Target, a KANL3/Tex30 alpha/beta hydrolase-like domain-containing protein: METFEEEAVKVPFGAKSLDAALCVPAAVTDAHTAVILTHGAGGDMNFSQLVSLAHQLASHGFLCLRFTCKGLNLAYRLKAYTAVWVYLKSLQRFTVKRIFFGGRSMGCRAAAALARRLSEESEAAVEGVICLSFPLHPPGQTHAHRQRSEDLRALPARMRVLFVSGTEDDMCDRVHFDTTVKEMKAQVEILWLRGGSHGLKVKGRSEVSVMEEVNLKVISWIRNQAAQAP

Starting design, a 76-residue minibinder: MEEYFKLKDRDFRRPDIALDEIAHLLERIRDNLDLSPEERKAVTDARRITYNAGDKNEKAEQKVEKILDRLAKKEQ

This is the structural model for those sequences.
């Protein structure tokens, strides 16, 4: 038996359904940790970076549910992310105690938005957010950072946030990113990929090499139980 | 009356999906091709315009949804 199994699932979404994939570790325990992931603009749940991360998470004992919701409409993606979270909670097969939301680009904006919403309703709904290439502003429009960071800045102090971003990301200006982090109450950790683009592409490095670094960081970060407040 | 509901059930998400595909293509072009400075600027400008169009389209969808909801309540 391999270290995980992957199941194609359909998540109810009004009169429609969302395509999703559930990666189940070979062994299921009561102390199970789950991660929900979604893609950025133009992609789907089978985007190579998401598949790589999902499979590594499952190989390390974490339940991973990733889904497709196409479009640039953040409000629509938030509705979809909510439906996937409800679906995860409905699964009687698992005793999930720790939940993380995440995604790439637009997907992590949706993840942060849902994490904020749930933290206002329940202190224990989600433990942390994984942001791969958080799109702080459109290219060349750095002033948009304040509006796009509203959800991040509203996350409570107990929330954990991991950023994985490229130093050459034209949607994540370093000065405005640093300002955003200073204004966040949440416990922030950052992996900067030197030379990385918005797509986490680094000249001179293979996609495999970059994702090995990213996946290791995500896994170790999830395993940390508590971080010291600054 | 029923025509209102058929219009509401049409896939108004087509513009959003098209803009999403354009944004994806532009990102792939930037990341996978060796571009001149002028070409790089053109791609960056197009990405910015595409994302802004996405934001405007989202607002339009919200307004249409409110209109259709109001009209559906009148038919009840």
């Amino acid at each position: 038996m391999e270290t995980f199994e992957e199941e194609a699932v359909k998540v109810p979404f009004g009169a429609k359904s969302l395509d999703a994939a559930l990666c189940v570790p070979a062994a299921v325990t009561d102390a199970h940790t789950a991660v929900i992931l979604t893609h950025g603009a133009g992609g789907d749940m089978n985007f190579s970076q998401l598949v790589s991360l999902a499979h590594q998470l499952a190989s390390h004992g974490f339940l991973c549910l990733r889904f497709t919701c196409k479009g640039l409409n953040l409000a629509y993606r938030l509705k979809a992310y909510t439906a996937v979270w409800v679906y995860l909670k409905s699964l009687q097969r698992f005793t999930v105690k720790r939940i993380f939301f995440g995604g790439r680009s637009m997907g992590c904006r949706a993840a942060a938005a849902l994490a904020r919403r749930l933290s206002e309703e329940s202190e224990a709904a989600v433990e942390g957010v994984i942001c791969l290439s958080f799109p702080l502003h459109p290219p060349g429009q750095t002033h948009a950072h304040r509006q796009r960071s509203e959800d991040l800045r509203a996350l409570p102090a107990r929330m954990r946030v991991l950023f994985v971003s490229g130093t050459e990301d034209d949607m994540c200006d370093r000065v405005h990113f640093d300002t955003t982090v200073k204004e966040m109450k949440a416990q922030v950790e950052i992996l900067w990929l030197r030379g990385g683009s918005h797509g986490l592409k680094v000249k001179g490095r293979s996609e495999v090499s970059v994702m090995e670094e990213v996946n290791l960081k995500v896994i170790s970060w999830i395993r940390n139980q508590a971080a010291q407040a600054p | 009356m029923e025509e209102y509901f058929k219009l509401k059930d049409r896939d108004f998400r087509r513009p959003d999906i098209a803009l999403d595909e354009i944004a994806h293509l532009l990102e792939r072009i930037r990341d996978n091709l060796d571009l001149s400075p002028e070409e790089r600027k053109a791609v960056t400008d197009a990405r910015r315009i595409t994302y802004n169009a996405g934001d405007k389209n989202e607002k339009a969808e919200q307004k249409v949804e409110k209109i259709l909801d109001r009209l559906a309540k009148k038919e009840q």

The site consisted mainly of target loops. The binder's first helix ran past target Lys70 to Tyr76, Ala41 and Gly42 toward Arg104, Asp170 and Ser197. Its second helix met target Leu72 to Ala75, Pro139, Gln141, Asp170 and Met171. All structures and binding effects described here were computed, not measured. Each variant was made from the running best, initially the starting design, and compared with it.

## Variant 1

For the variant combining Asp16 to Ser and Glu58 to Gln, predicted binding strength shrank sharply. Asp16 in the first helix had hydrogen-bonded to the backbone of target Leu72 and Asn73, and Glu58 in the second to that of Leu74 and Ala75. Carboxylates suit exposed backbone amides, but the variant could not be placed reliably, and neither edit could be blamed alone.

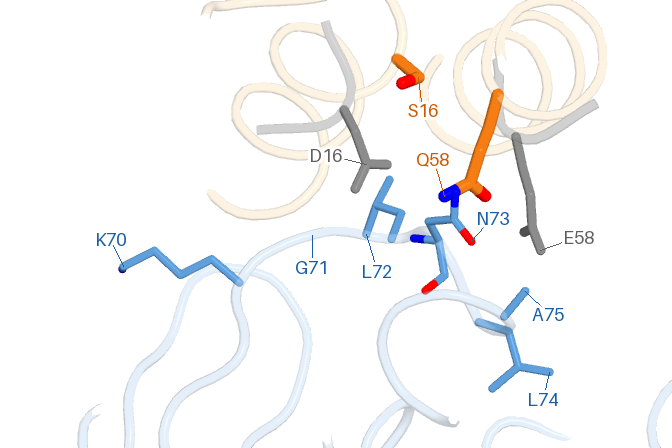
Asp16 to Ser and Glu58 to Gln, overlaid on the earlier pose beside target Lys70 to Ala75, with old side chains gray, new ones orange and target residues blue. The close-ups each come from a single predicted structure, whose polar contacts are dashed; only those that persist from model to model count as bonds in the text.

## Variant 2

What Leu19 to Ala and Glu27 to Leu did to modelled binding was weaken it. In the first helix, position 27 exchanged a salt bridge with target Arg104 for packing against His198. Position 19 only grazed target Leu72 with either side chain.

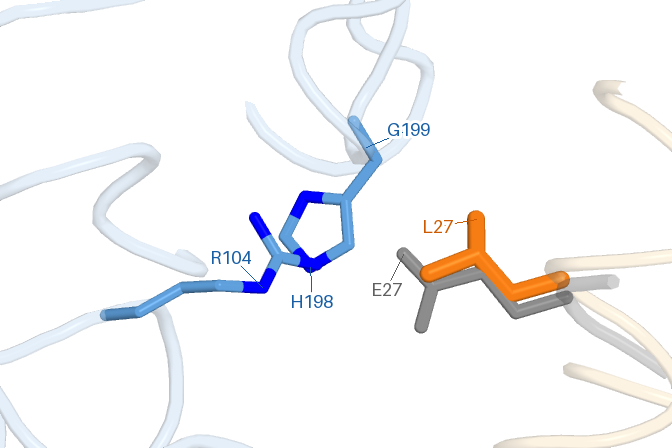
Glu27 to Leu near target Arg104, His198 and Gly199.

## Variant 3

For Glu27 to Leu alone, the model expected binding to hold. Packing against target His198 apparently offset the lost Arg104 salt bridge. This implicated Ala19 in the previous decline, at least alongside Leu27, perhaps through poorer packing within the binder. The starting design remained the running best.

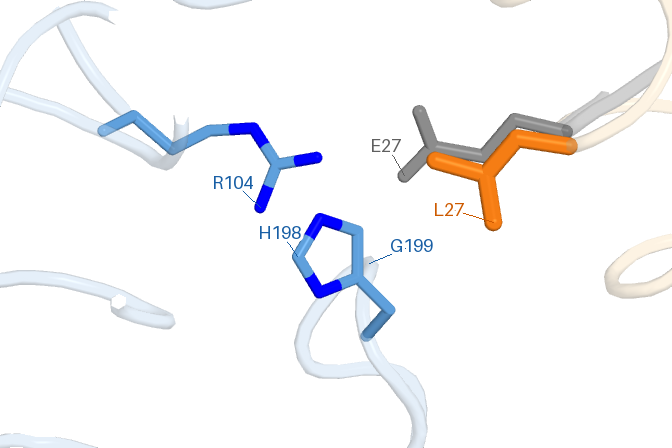
The single edit Glu27 to Leu near target Arg104, His198 and Gly199.

## Variant 4

Introduced into this binder, Asp16 to Lys was predicted to be roughly neutral, and it was not kept. Lysine still touched target Leu72 but lost the backbone hydrogen bonds, while binder Arg13 lost its contacts too. New contacts from binder Glu21 to target Gly42 and Gly43 may have compensated.

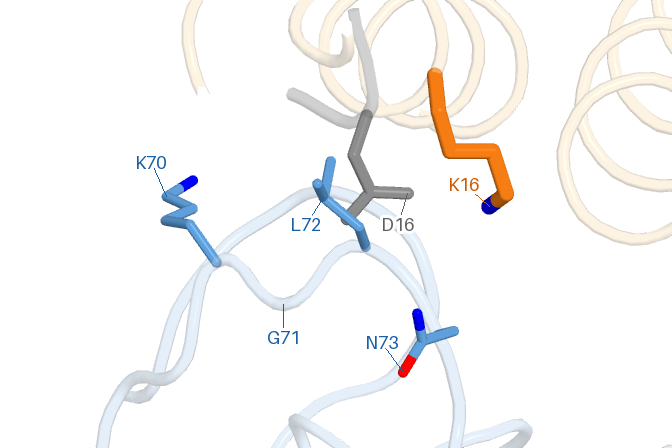
Asp16 to Lys beside target Lys70 to Asn73.

## Variant 5

With Glu27 to Pro and Tyr51 to Leu, computed binding strength shrank greatly, and no dependable pose emerged. Tyr51 in the second helix had rested against target Leu72, Pro139 and Met171, a nonpolar patch suited to a broad ring. Leucine may have covered it poorly, or proline may have distorted the first helix while removing the bridge to target Arg104.

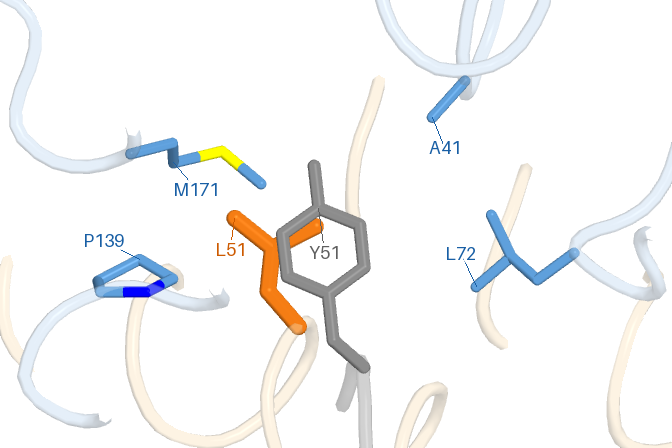
Tyr51 to Leu among target Ala41, Leu72, Pro139 and Met171.

## Variant 6

Asp20 to Ile weakened predicted binding severely. Asp20 in the first helix had hydrogen-bonded to the backbone of target Gly42 and Gly71, linking two loops. Isoleucine retained packing against Ala41 and Leu72 but made neither bond. The binder shifted and its Arg13 disengaged, suggesting that a branched, nonpolar group fitted poorly here.

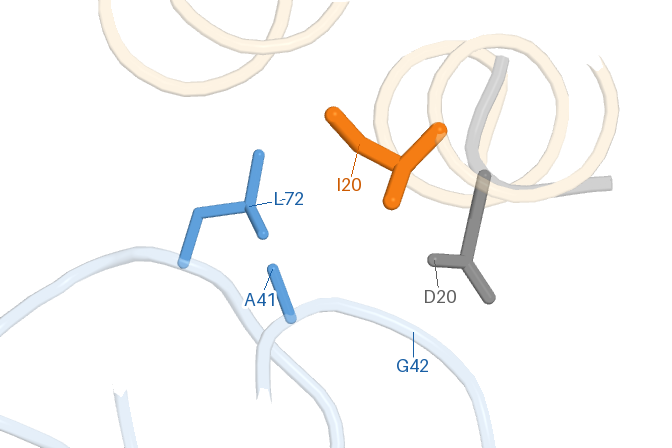
Asp20 to Ile near target Ala41, Gly42 and Leu72, with the old binder overlaid on the new pose.

## Variant 7

For Arg13 to Gln, the model expected binding to fall. From the first helix, arginine had hydrogen-bonded to the backbone of target Lys70 and lain against Tyr76. Glutamine made no lasting contact, probably because it lacked the reach.

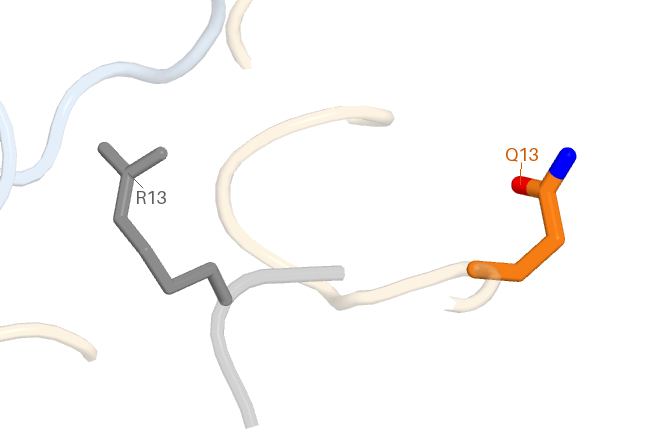
Arg13 to Gln, with the old binder overlaid on the new pose and no target residue close enough to draw.

## Variant 8

Introduced together, Asp20 to Ser and Gly54 to Ala were an improvement for predicted binding, and both entered the running best. Ser20 hydrogen-bonded to the backbone of target Gly42 through both its side chain and its backbone. In the second helix, Ala54 set a methyl group against target Leu72, which glycine had scarcely reached.

Binder Glu21 also engaged target Gly42 and Gly43, and binder Asp9 paired with target Lys16, although the second helix lost contacts with target Gln141 and Ala75. Serine may have allowed a closer fit, and alanine may have steadied its helix, but their contributions were not separated.

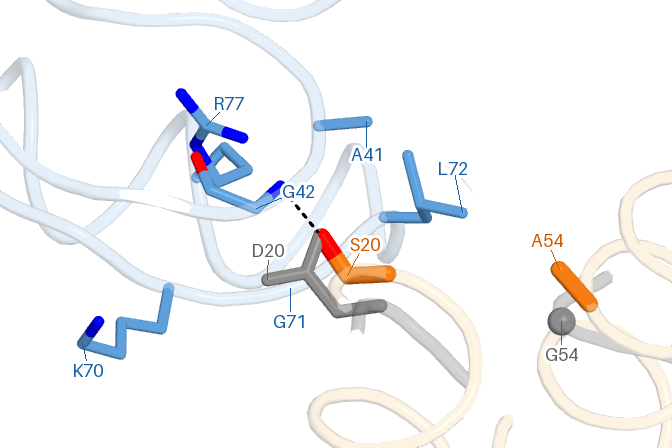
Asp20 to Ser and Gly54 to Ala near target Ala41, Gly42, Gly71 and Leu72.

## Variant 9

For the Ser20 to Arg variant, expected binding strength dropped steeply. No reliable pose was found. The long, charged side chain probably could not fit where serine had nestled against target Gly42, Gly71 and Leu72.

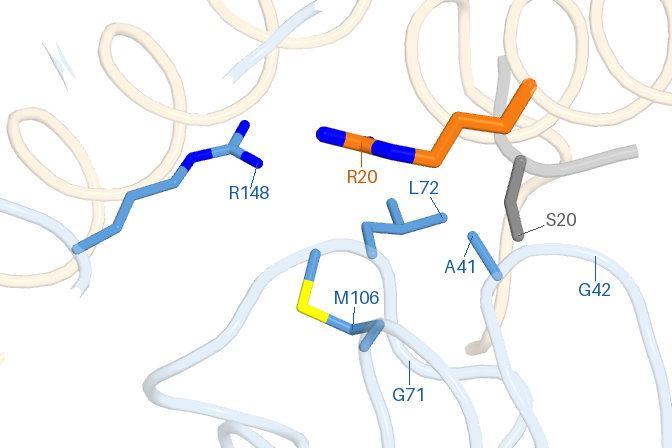
Ser20 to Arg among target Ala41, Gly42, Gly71, Leu72, Met106 and Arg148.

## Variant 10

What Arg30 to Gln did to modelled binding was strengthen it, and the edit was carried forward. This first-helix position gave up its salt bridge with target Asp170, and the bridge from binder Asp9 also disappeared. Binder Asn52 and Glu58 regained hydrogen bonds to target Gln141 and Ala75, respectively. The second helix may have seated better, although the contacts did not clearly explain the gain.

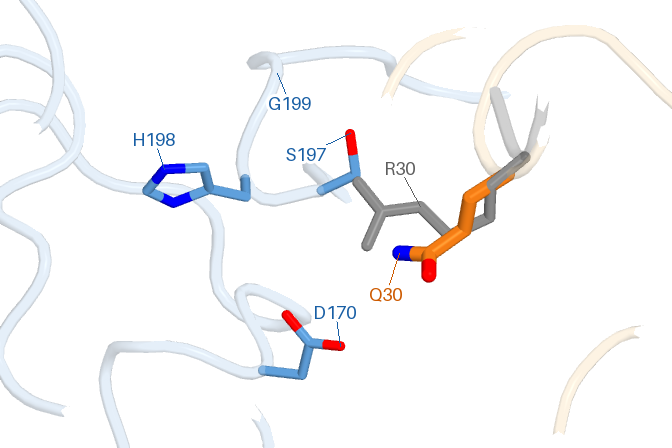
Arg30 to Gln near target Asp170 and Ser197 to Gly199.

## Variant 11

For Glu27 to Leu with Gln62 to Phe, binding was expected to fall. Leu27 again traded target Arg104 for His198. In the second helix, Gln62 had brushed target Ala75, whereas phenylalanine found no stable partner. Binder Arg13 and Asp16 lost hydrogen bonds to target Lys70 and Asn73, despite gains at Leu72 and Leu74. Phe62 was a plausible cause, but Leu27 had been tested alone only in an earlier background.

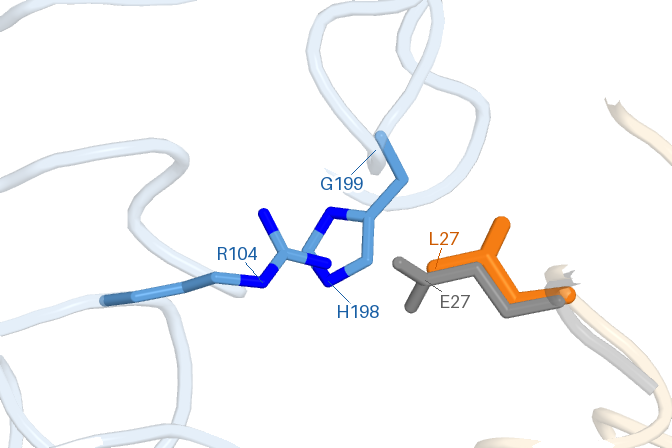
Glu27 to Leu beside target Arg104, His198 and Gly199.

## Variant 12

Glu61 to Asp was an essentially neutral change for computed binding and was not retained. Shortening this second-helix side chain removed its hydrogen bond to target Asn73, which suggested that the bond contributed little.

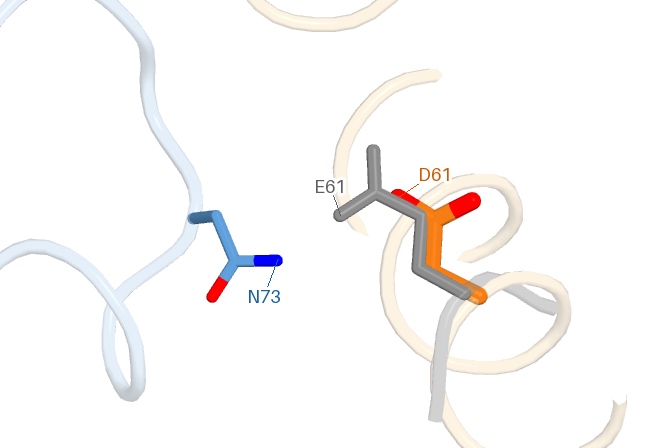
Glu61 to Asp beside target Asn73.

## Variant 13

For the Asp55 to Glu variant, predicted binding strength persisted, leaving the running best unchanged. The longer side chain reached from the second helix to form a salt bridge with target Arg148, which aspartate had only skimmed. The cost of ordering and desolvating the pair may have cancelled its benefit.

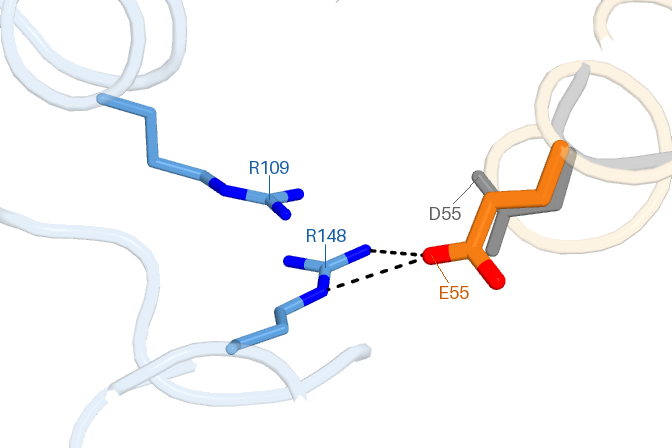
Asp55 to Glu near target Arg109 and Arg148.

## Variant 14

Pro15 to Met strengthened modelled binding and joined the running best. Neither residue made sustained contact with the target, and binder Glu58 and Glu61 lost hydrogen bonds to target Leu74 and Asn73, so the contacts did not explain the result. Replacing proline may have let the first helix adopt a more favorable shape.

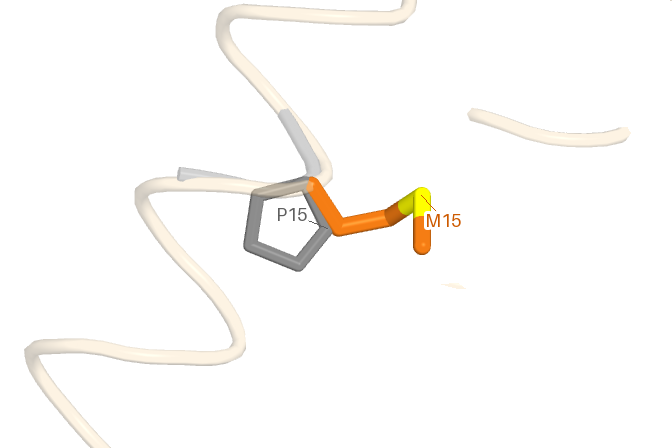
Pro15 to Met, with no target residue close enough to draw.

## Variant 15

For Arg47 to Tyr, the model expected binding to fall. This second-helix position still lay against target Pro139 but lost its salt bridge with Asp170. Binder Gln30 gained a hydrogen bond to that aspartate, while binder Ser20 lost one to target Gly42 and binder Tyr51 left Pro139. With Arg30 already replaced, the binder probably benefited from keeping a positive charge here.

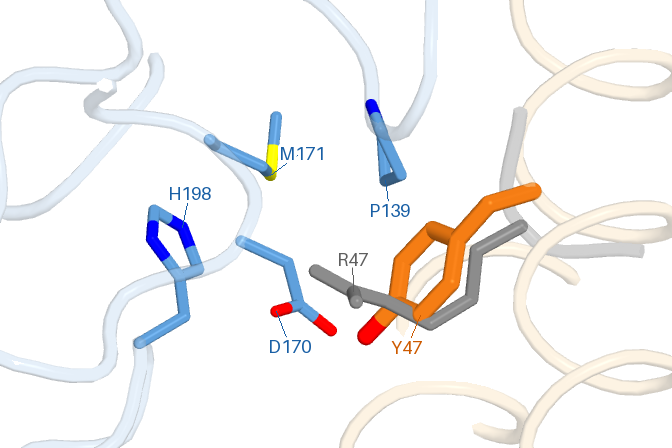
Arg47 to Tyr near target Pro139, Asp170, Met171 and His198.

## Variant 16

Introduced into the first helix, Ile17 to Ala was about neutral for predicted binding and was not adopted. Packing against target Lys70 dwindled to marginal contact with Lys70 and Gly71, implying that isoleucine's bulk added little.

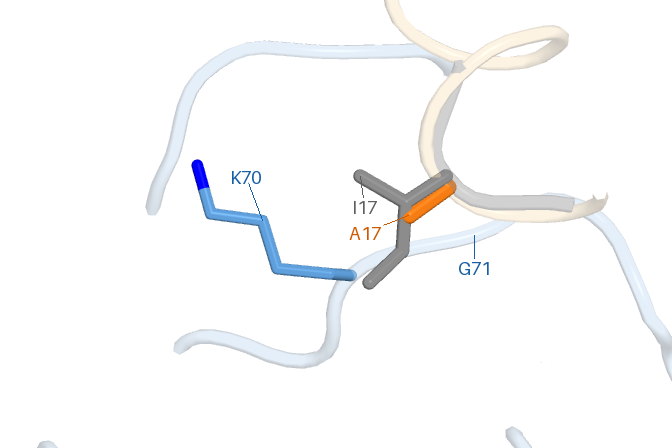
Ile17 to Ala beside target Lys70 and Gly71.

## Variant 17

For the Ser20 to Thr variant, computed binding strength shrank. Threonine hydrogen-bonded to the backbone of target Leu72 instead of Gly42, and binder Glu21 lost its hold on target Gly42 and Gly43. As with isoleucine, branching close to the backbone may have crowded the space between the loops.

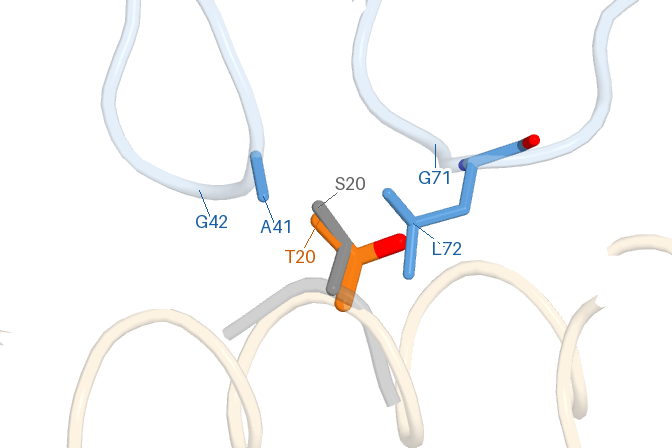
Ser20 to Thr among target Ala41, Gly42, Gly71 and Leu72.

## Final design

The overall best was variant 14, which carried Pro15 to Met, Asp20 to Ser, Arg30 to Gln and Gly54 to Ala. It was predicted to bind far better than the starting design, with a confidently modelled interface.

Final sequence: MEEYFKLKDRDFRRMDIALSEIAHLLERIQDNLDLSPEERKAVTDARRITYNAADKNEKAEQKVEKILDRLAKKEQ

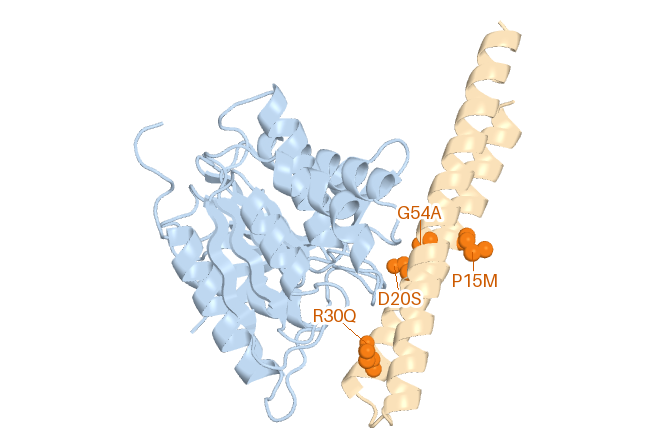
The final complex, with the target pale blue, the binder pale orange and side chains that differ from the start as orange spheres.

The predictions favored a small hydrogen-bonding residue at binder position 20, between target Gly42 and Gly71. Serine did best, introduced together with Ala54 against target Leu72. They also favored long, positive side chains at binder positions 13, facing target Lys70 and Tyr76, and 47, facing Asp170. Glutamine was preferred to arginine at binder position 30, and methionine to proline at 15. The aromatic binder Tyr51 covered target Leu72, Pro139 and Met171, although its contribution was never isolated.

The predictions disfavored bulky or beta-branched residues at binder position 20, glutamine at 13 and tyrosine at 47. They also disfavored the binder pairs Ser16 with Gln58, Pro27 with Leu51, and Leu27 with either Ala19 or Phe62. The single edits tried at binder positions 16, 17, 27, 55 and 61 were tolerated, and gaining or losing a salt bridge was by itself a poor guide to predicted binding.